# Side-chain substitutions in a minibinder against RcsA

The binding site on the transcriptional regulatory protein RcsA of Klebsiella aerogenes poses a problem of mixed chemistry. Aromatic and aliphatic side chains lie among glycines, hydroxyl groups and charges, so a binder must cover nonpolar surface while accommodating groups that are costly to remove from water.

Target sequence: MSTMIMDLCSYTRLGLTGYLTSRGIKKQEIVEVNSAADLQKHCTSCCPAVVFLNEDCFVHDDESNGIIRQIITQNPATLFVIFMSLANIHFDRYLRVRKNLLISSKSITPKDLDVILVNYLKYKNTSVGQLTLPTLSLSKTESNMLQMWMAGHGTSQISTQMNIKAKTVSSHKGNIKKKIQTHNKQVIYHIVRLTENITSGIQVNMR

The starting design was a minibinder of 63 residues in three helices: MKIEEFDKAVAFIDRLVRKGPTKENQEEFIKAVDENLDIVLKQPPERRIEILFAYEFGKEAVQ

Computed backbone of the complex, before any changes:
């Protein structure tokens, strides 16, 4: 199985290649691609174990976004790790937004990546089925409130429009912050928008 | 810290990255970051994150 990297940043490519080769991945098994179309061709032909993507390679182009959505859906055994392009450095976590899809800061550690890729590095198998990190999901109420919050509505407006107490709105905000692992609204907004671009959005528990 | 020294250190680090991921280039890159860490930490956030990513993950190859 191979590794694919779609990231125009030479620093990221250097770090990932050094890390992977130190863990026993052969350099010839690391394939760098420069476009979503090339990535799709390679995913079809060689079924990679893991694909590393920088969002900057596709986020600004609707066609590329559409291709990335297709690739993720069509390759459920491939683990996709999307690195966010955050101006704010206050986020050092990663989130599982689908079974085969992680959204990650570039401030995670090699030990974080060891956990993520353990099956690939040790057994040359996909890590998708072995990840223990639960997929991020929201209740219907949390999802509705999140949409209003990201649109700029305050606690009072949300309380009135959803006909719930302000304390309940604040509690839901707290739960969302815990689930997304940050108190920074701009980071939350970025994660919401990125997830919507490459999937149908953060999963909602249908209750 | 002088602006010229700041620019020279950044340019030197950039040049090492462009050489590619040989063990020798990784070793030189790690040393350059170690010797200029205060300059790296003063970079704009996105650039700092990228340099530190290459540093932290690249150290795995030379350790």
């Amino acid at each position: 199985m191979s590794t694919m990297i779609m990231d125009l940043c030479s620093y990221t490519r250097l770090g990932l290649t050094g890390y992977l080769t130190s863990r026993g991945i052969k350099k010839q098994e690391i394939v760098e691609v420069n476009s979503a179309a090339d990535l799709q061709k390679h995913c079809t032909s060689c079924c990679p174990a893991v694909v590393f993507l920088n969002e900057d390679c596709f986020v600004h182009d609707d066609e590329s976004n559409g291709i990335i959505r297709q690739i993720i859906t069509q390759n459920p055994a491939t683990l996709f790790v999307i690195f966010m392009s955050l101006a704010n450095i206050h986020f050092d976590r990663y989130l599982r937004v689908r079974k085969n899809l992680l959204i990650s800061s570039k401030s995670i550690t090699p030990k974080d990546l060891d956990v993520i890729l353990v099956n690939y590095l040790k057994y040359k198998n996909t890590s998708v089925g072995q990840l223990t990190l639960p997929t991020l999901s929201l209740s219907k109420t949390e999802s509705n409130m999140l949409q209003m919050w990201m649109a700029g509505h305050g606690t009072s407006q949300i309380s009135t429009q959803m006909n719930i107490k302000a304390k309940t709105v604040s509690s839901h905000k707290g739960n969302i912050k815990k689930k997304i692992q940050t108190h920074n609204k701009q980071v939350i907004y970025h994660i919401v928008r990125l997830t919507e671009n490459i999937t149908s959005g953060i999963q909602v528990n249908m209750r | 810290m002088k602006i010229e020294e700041f620019d020279k250190a950044v340019a030197f680090i950039d040049r090492l990255v462009r050489k590619g991921p040989t063990k020798e280039n990784q070793e030189e890159f790690i040393k350059a970051v170690d010797e200029n860490l205060d300059i790296v930490l003063k970079q704009p956030p996105e650039r700092r994150i990228e340099i530190l990513f290459a540093y932290e993950f690249g150290k795995e190859a030379v350790q």

All structures and outcomes described here were computed, and none was tested experimentally. Each mutant was made from the current lead, initially the starting design, and its substitutions were carried forward only if it ranked higher.

## 1. F53L

Binder F53, on helix 3, lay against target T12, G15, L16, F83 and K106. Compared with the current lead, F53L produced equivalent predicted binding and was not kept. Of those partners, leucine retained only K106. The contacts do not explain this tolerance, although a smaller hydrophobic group may have sufficed.

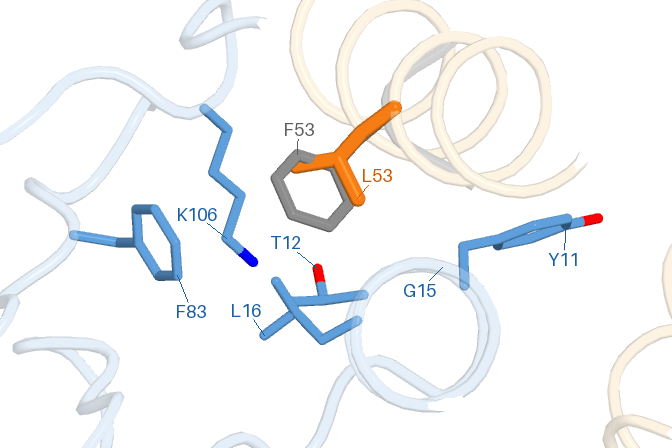
F53L is shown with target T12, L16, F83 and K106, with the old side chain gray, the new one orange and target residues blue. Here and below, any dashes link polar atoms that lie close in one sampled model; the discussion ignores those that don't recur across predictions.

## 2. D14M, F29R and F53E

Binder D14 (helix 1) hydrogen-bonded to target Y11, F29 (helix 2) touched target Y11 and L14, and F53 covered the patch around target F83. The triple variant was predicted to bind the target far worse. No reliable pose emerged. Charging two nonpolar contacts was a plausible cause, but no substitution was isolated.

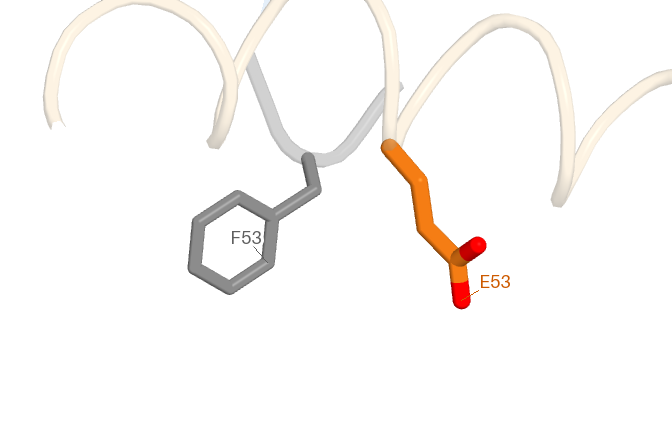
F53E is shown with the old binder laid onto the new pose and no target residue near enough to draw.

## 3. G20W and E50L

Binder G20, in a loop, grazed target L14. Binder E50, on helix 3, touched target C9 and Y11, hydrogen-bonded to T12 and formed a salt bridge with K106. In this mutant, the modelled interaction was greatly weakened. The binder could not be placed with confidence. Either bulk in the loop or loss of the carboxylate's polar contacts could have been responsible.

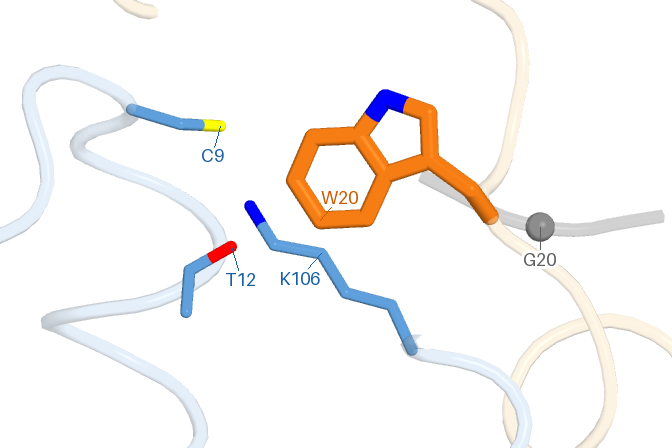
G20W is shown with target C9, T12 and K106, the old binder laid onto the new pose.

## 4. E50H and E56L

On helix 3, binder E50 paired with target K106, while binder E56 only brushed target P110. Together, E50H and E56L produced predicted binding equivalent to that of the current lead. Histidine still touched target C9 and Y11 and hydrogen-bonded to K106, and binder R47 gained a hydrogen bond to target Y11. These bonds may have offset the lost salt bridge.

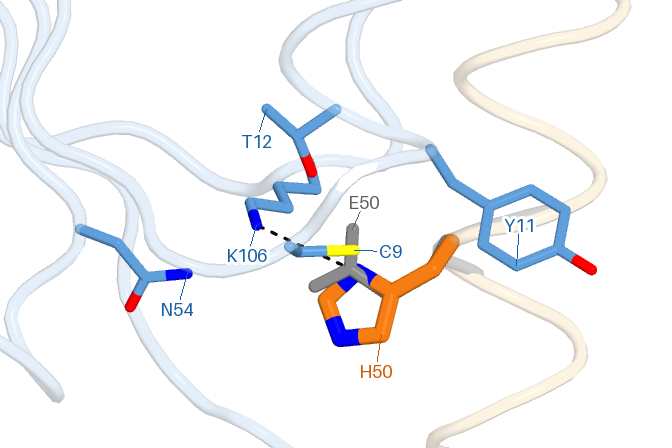
E50H is shown with target C9, Y11, T12, N54 and K106.

## 5. D14F, F29K and E46Y

Binder D14 and F29 both met target Y11, with F29 also reaching target L14, and binder E46 on helix 3 rested on target A87. The prediction for this variant was that it bound far worse. Without a dependable pose, the cause remained uncertain, though placing lysine against nonpolar surface may have contributed.

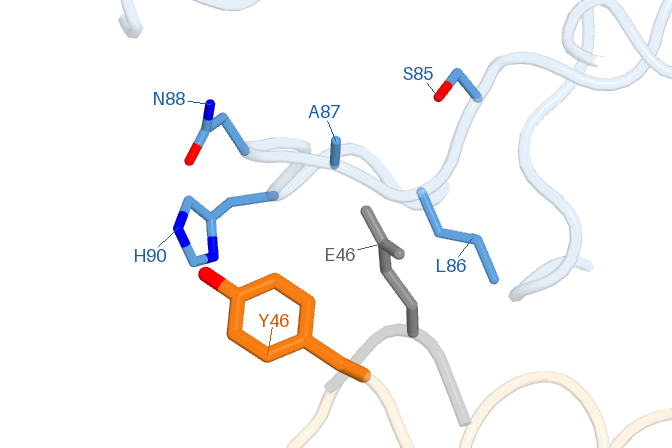
E46Y is shown with target S85, L86, A87, N88 and H90.

## 6. V17Q

Binder V17, on helix 1, sat against target S10, Y11 and L14. In the V17Q variant, the predicted interaction was weakened. Glutamine hydrogen-bonded to target S10 but left L14, and binder Q26 lost its hydrogen bond to the target L14 backbone. The longer, polar side chain probably fitted poorly here, at a cost that its new bond did not repay.

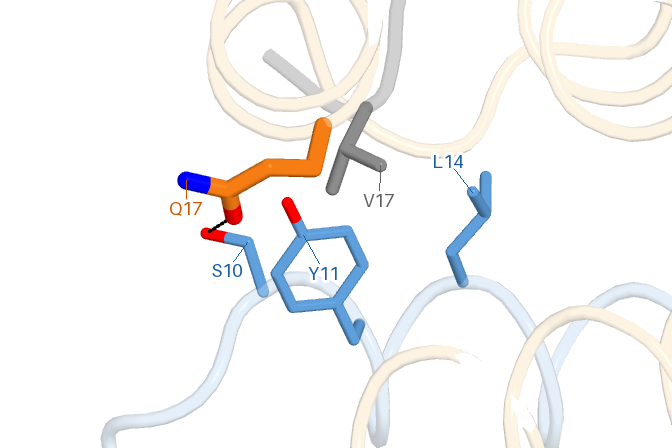
V17Q is shown with target S10, Y11 and L14.

## 7. E28K and I51F

Binder E28, on helix 2, had no persistent target contact, whereas I51, on helix 3, touched target Y11. Relative to the current lead, the pair produced equivalent computed binding. Phenylalanine maintained the contact with target Y11, but binder I13 and F29 lost theirs, suggesting that packing around the tyrosine was merely redistributed.

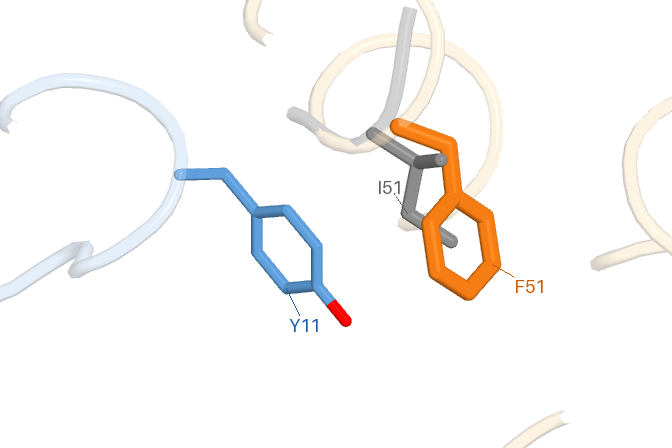
I51F is shown beside target Y11.

## 8. R48Y

Binder R48, on helix 3, made no lasting contact with the target. The R48Y variant was expected to bind about as well as the current lead. Tyrosine only skimmed target H90, so the position was probably too peripheral for the exchange of a charge for a ring to matter.

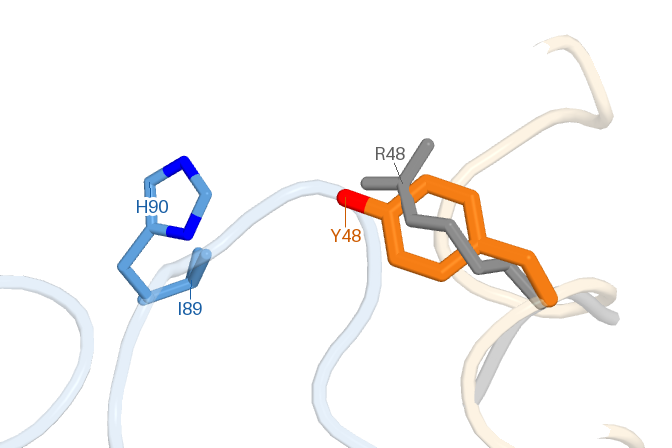
R48Y is shown with target I89 and H90.

## 9. F53R

The ring of binder F53 lay against target L16, F83 and K106, as well as T12 and G15. In the F53R variant, the predicted interaction was severely weakened. No trustworthy pose was obtained. Since leucine had been tolerated, the likely difficulty was burying a positive charge on a largely nonpolar patch beside a target lysine.

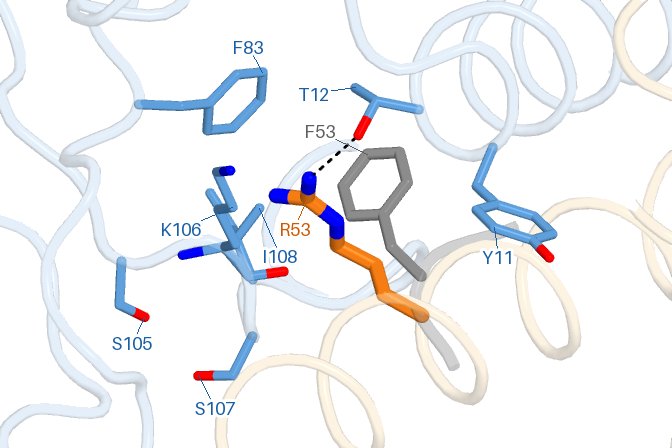
F53R is shown with target residues including T12, F83, K106 and I108.

## 10. R47K

Binder R47, on helix 3, made only glancing contact with target Y11. Compared with the current lead, R47K produced tighter predicted binding, and this mutant became the lead. Lysine settled against target Y11. Because the charge was unchanged, the gain may reflect a slimmer, flexible chain fitting against the ring more readily than arginine did.

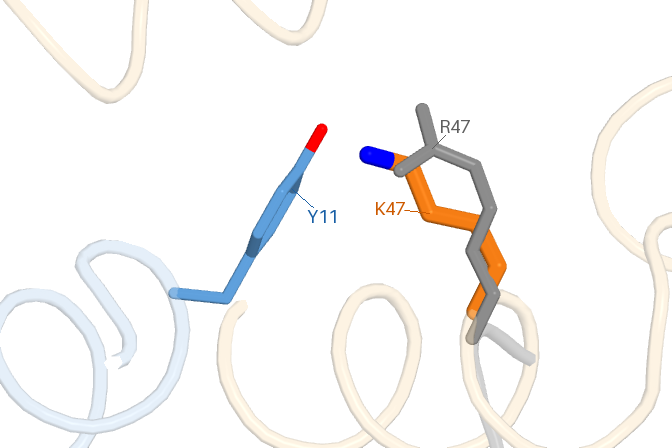
R47K is shown beside target Y11.

## 11. I49Q and A54G

On helix 3, binder I49 touched target K106 and binder A54 touched target Y11. This variant was predicted to bind the target better, and both substitutions joined R47K in the current lead. Glutamine kept the contact with target K106, reached A87 and hydrogen-bonded to S107, while glycine lightly met target Y11, L14 and G15. An amide may suit this polar loop, and removing a methyl group may have eased the helix's approach, but the effects were not separated.

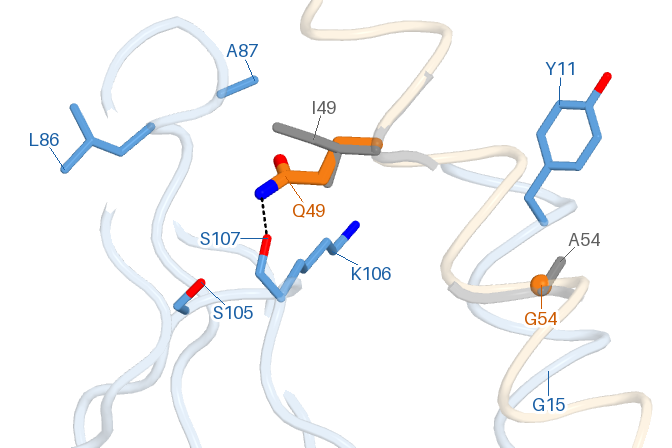
I49Q and A54G are shown with target residues including Y11, G15, A87, K106 and S107.

## 12. P21H

Binder P21, in the loop after helix 1, rested on target T17. In the P21H variant, the modelled interaction was preserved, leaving the current lead unchanged. Histidine spread across target R13, L14 and T17. However, binder Q26 lost its hydrogen bond to target L14 and binder K47 its packing with target Y11, so gains and losses may have cancelled.

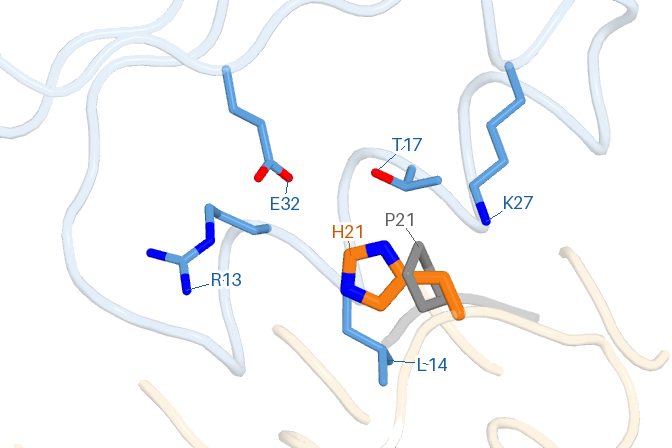
P21H is shown with target R13, L14, T17, K27 and E32.

## 13. I51L, F53V and G54L

Binder I51 touched target Y11, binder F53 covered target T12, L16, F83 and K106, and binder G54 grazed target Y11, L14 and G15. The computed result for this variant was far worse binding. Its placement was unresolved. Valine may have been too short for the nonpolar patch, or leucine too bulky at position 54, and neither explanation was tested alone.

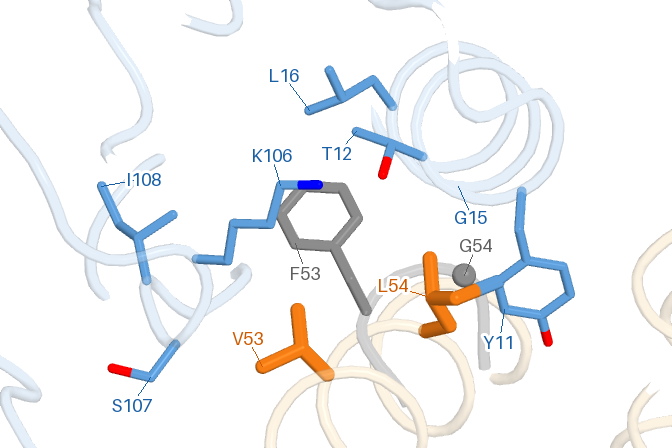
F53V and G54L are shown with target residues including Y11, T12, G15, L16 and K106.

## 14. P45Y

Binder P45, early in helix 3, contacted target A87 and N88. Set against the current lead, P45Y produced equivalent predicted binding and was not retained. Tyrosine lay along target N88, I89 and H90 and hydrogen-bonded to the backbone of target I89 and F91. These added contacts brought no evident benefit, perhaps because they replaced similar interactions with water.

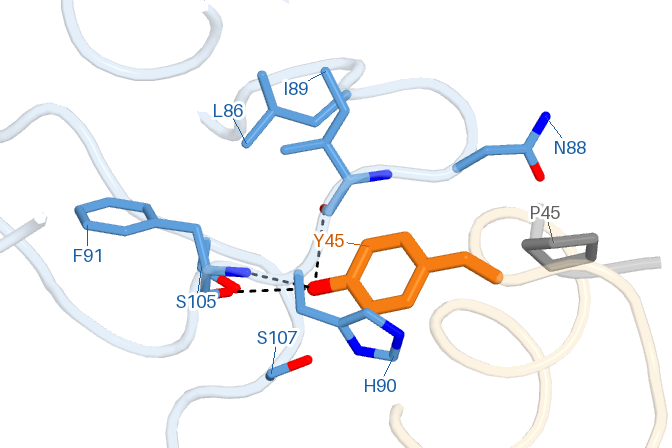
P45Y is shown with target residues including N88, I89, H90 and F91.

## 15. V17M, T22Q and Q49E

Binder V17 touched target S10 and Y11, binder loop residue T22 brushed target K27, and binder Q49 met target A87, K106 and S107. In this mutant, the predicted interaction was greatly weakened. Yet methionine added target L14, glutamine still brushed K27, and glutamate hydrogen-bonded to target S105 and S107 while leaving A87. These contacts do not readily explain the decline. Crowding at binder position 17 or the cost of desolvating a carboxylate may have contributed.

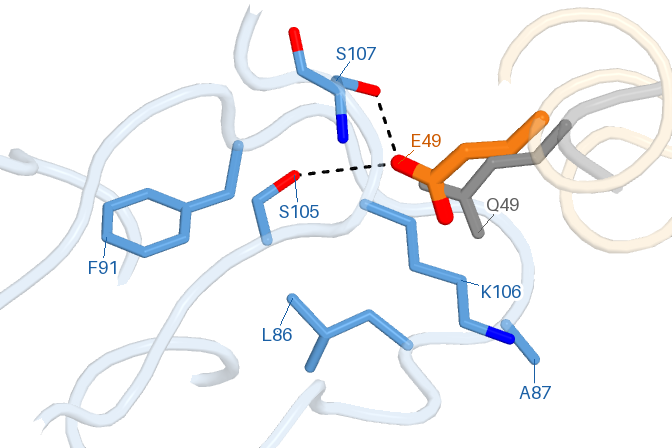
Q49E is shown with target residues including A87, S105, K106 and S107.

## 16. V17A, E35D and E60A

Binder V17 lay against target S10 and Y11, and binder E35, on helix 2, had no stable target partner. Binder E60, on helix 3, touched target Y19 and P110 and formed a salt bridge with R23. Compared with the current lead, these substitutions produced tighter predicted binding, and all were kept.

Binder A17 retained valine's partners, while A60 touched target P110 and made a backbone hydrogen bond to target R23. Binder E50 regained its salt bridge with target K106. Smaller side chains may have let the helices seat better, although no single substitution could be credited.

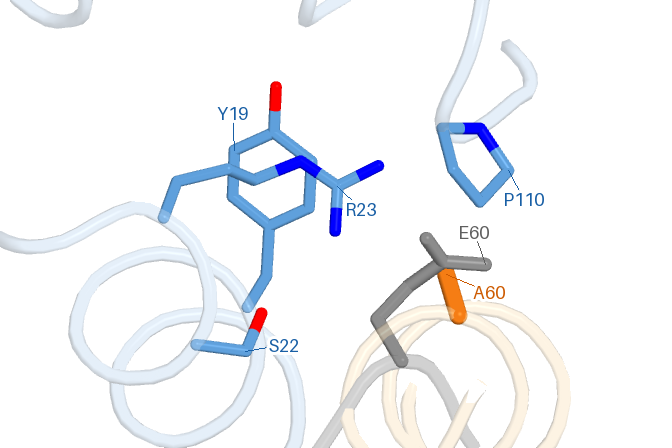
E60A is shown with target Y19, S22, R23 and P110.

## The final design and the requirements of the site

The best design overall was mutant 16, which carried V17A, E35D, R47K, I49Q, A54G and E60A. It ranked far above the starting design, and its interface was predicted with confidence.

Final sequence: MKIEEFDKAVAFIDRLARKGPTKENQEEFIKAVDDNLDIVLKQPPEKRQEILFGYEFGKAAVQ

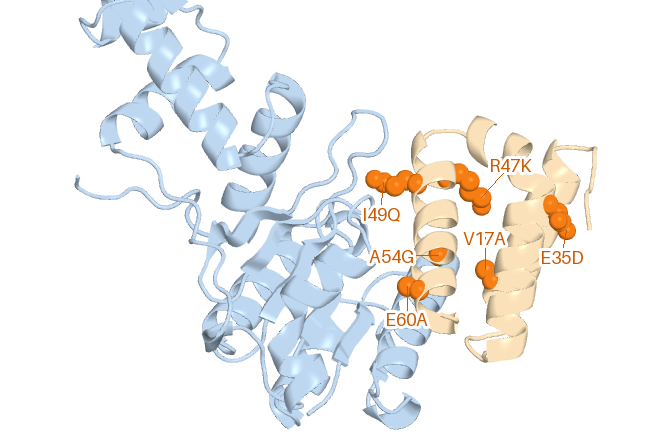
The final complex is shown with the target pale blue, the binder pale orange and the side chains that differ from the start as orange spheres.

The predictions favored a binder that surrounded target Y11, here with I13, D14, A17, F29, K47, E50 and I51, and laid F53 and F57 across the nonpolar surface around target G15. At binder position 53, phenylalanine and leucine served about equally, whereas F57 was never varied. Lysine was preferred to arginine at position 47. Toward target K106 and S107, the favored designs offered polar partners, namely glutamine at binder position 49 and glutamate at 50, where histidine was also tolerated. Small residues at binder positions 17, 54 and 60 accompanied gains, although only within combined substitutions.

The predictions most directly disfavored arginine at binder position 53 and glutamine at 17. Less certainly, the combined mutants argued against charge at 29, glutamate at 49 or 53, valine at 53, leucine at 50 and bulk at 17, 20 or 54. Larger rings at the peripheral positions 21, 45 and 48 brought no predicted advantage.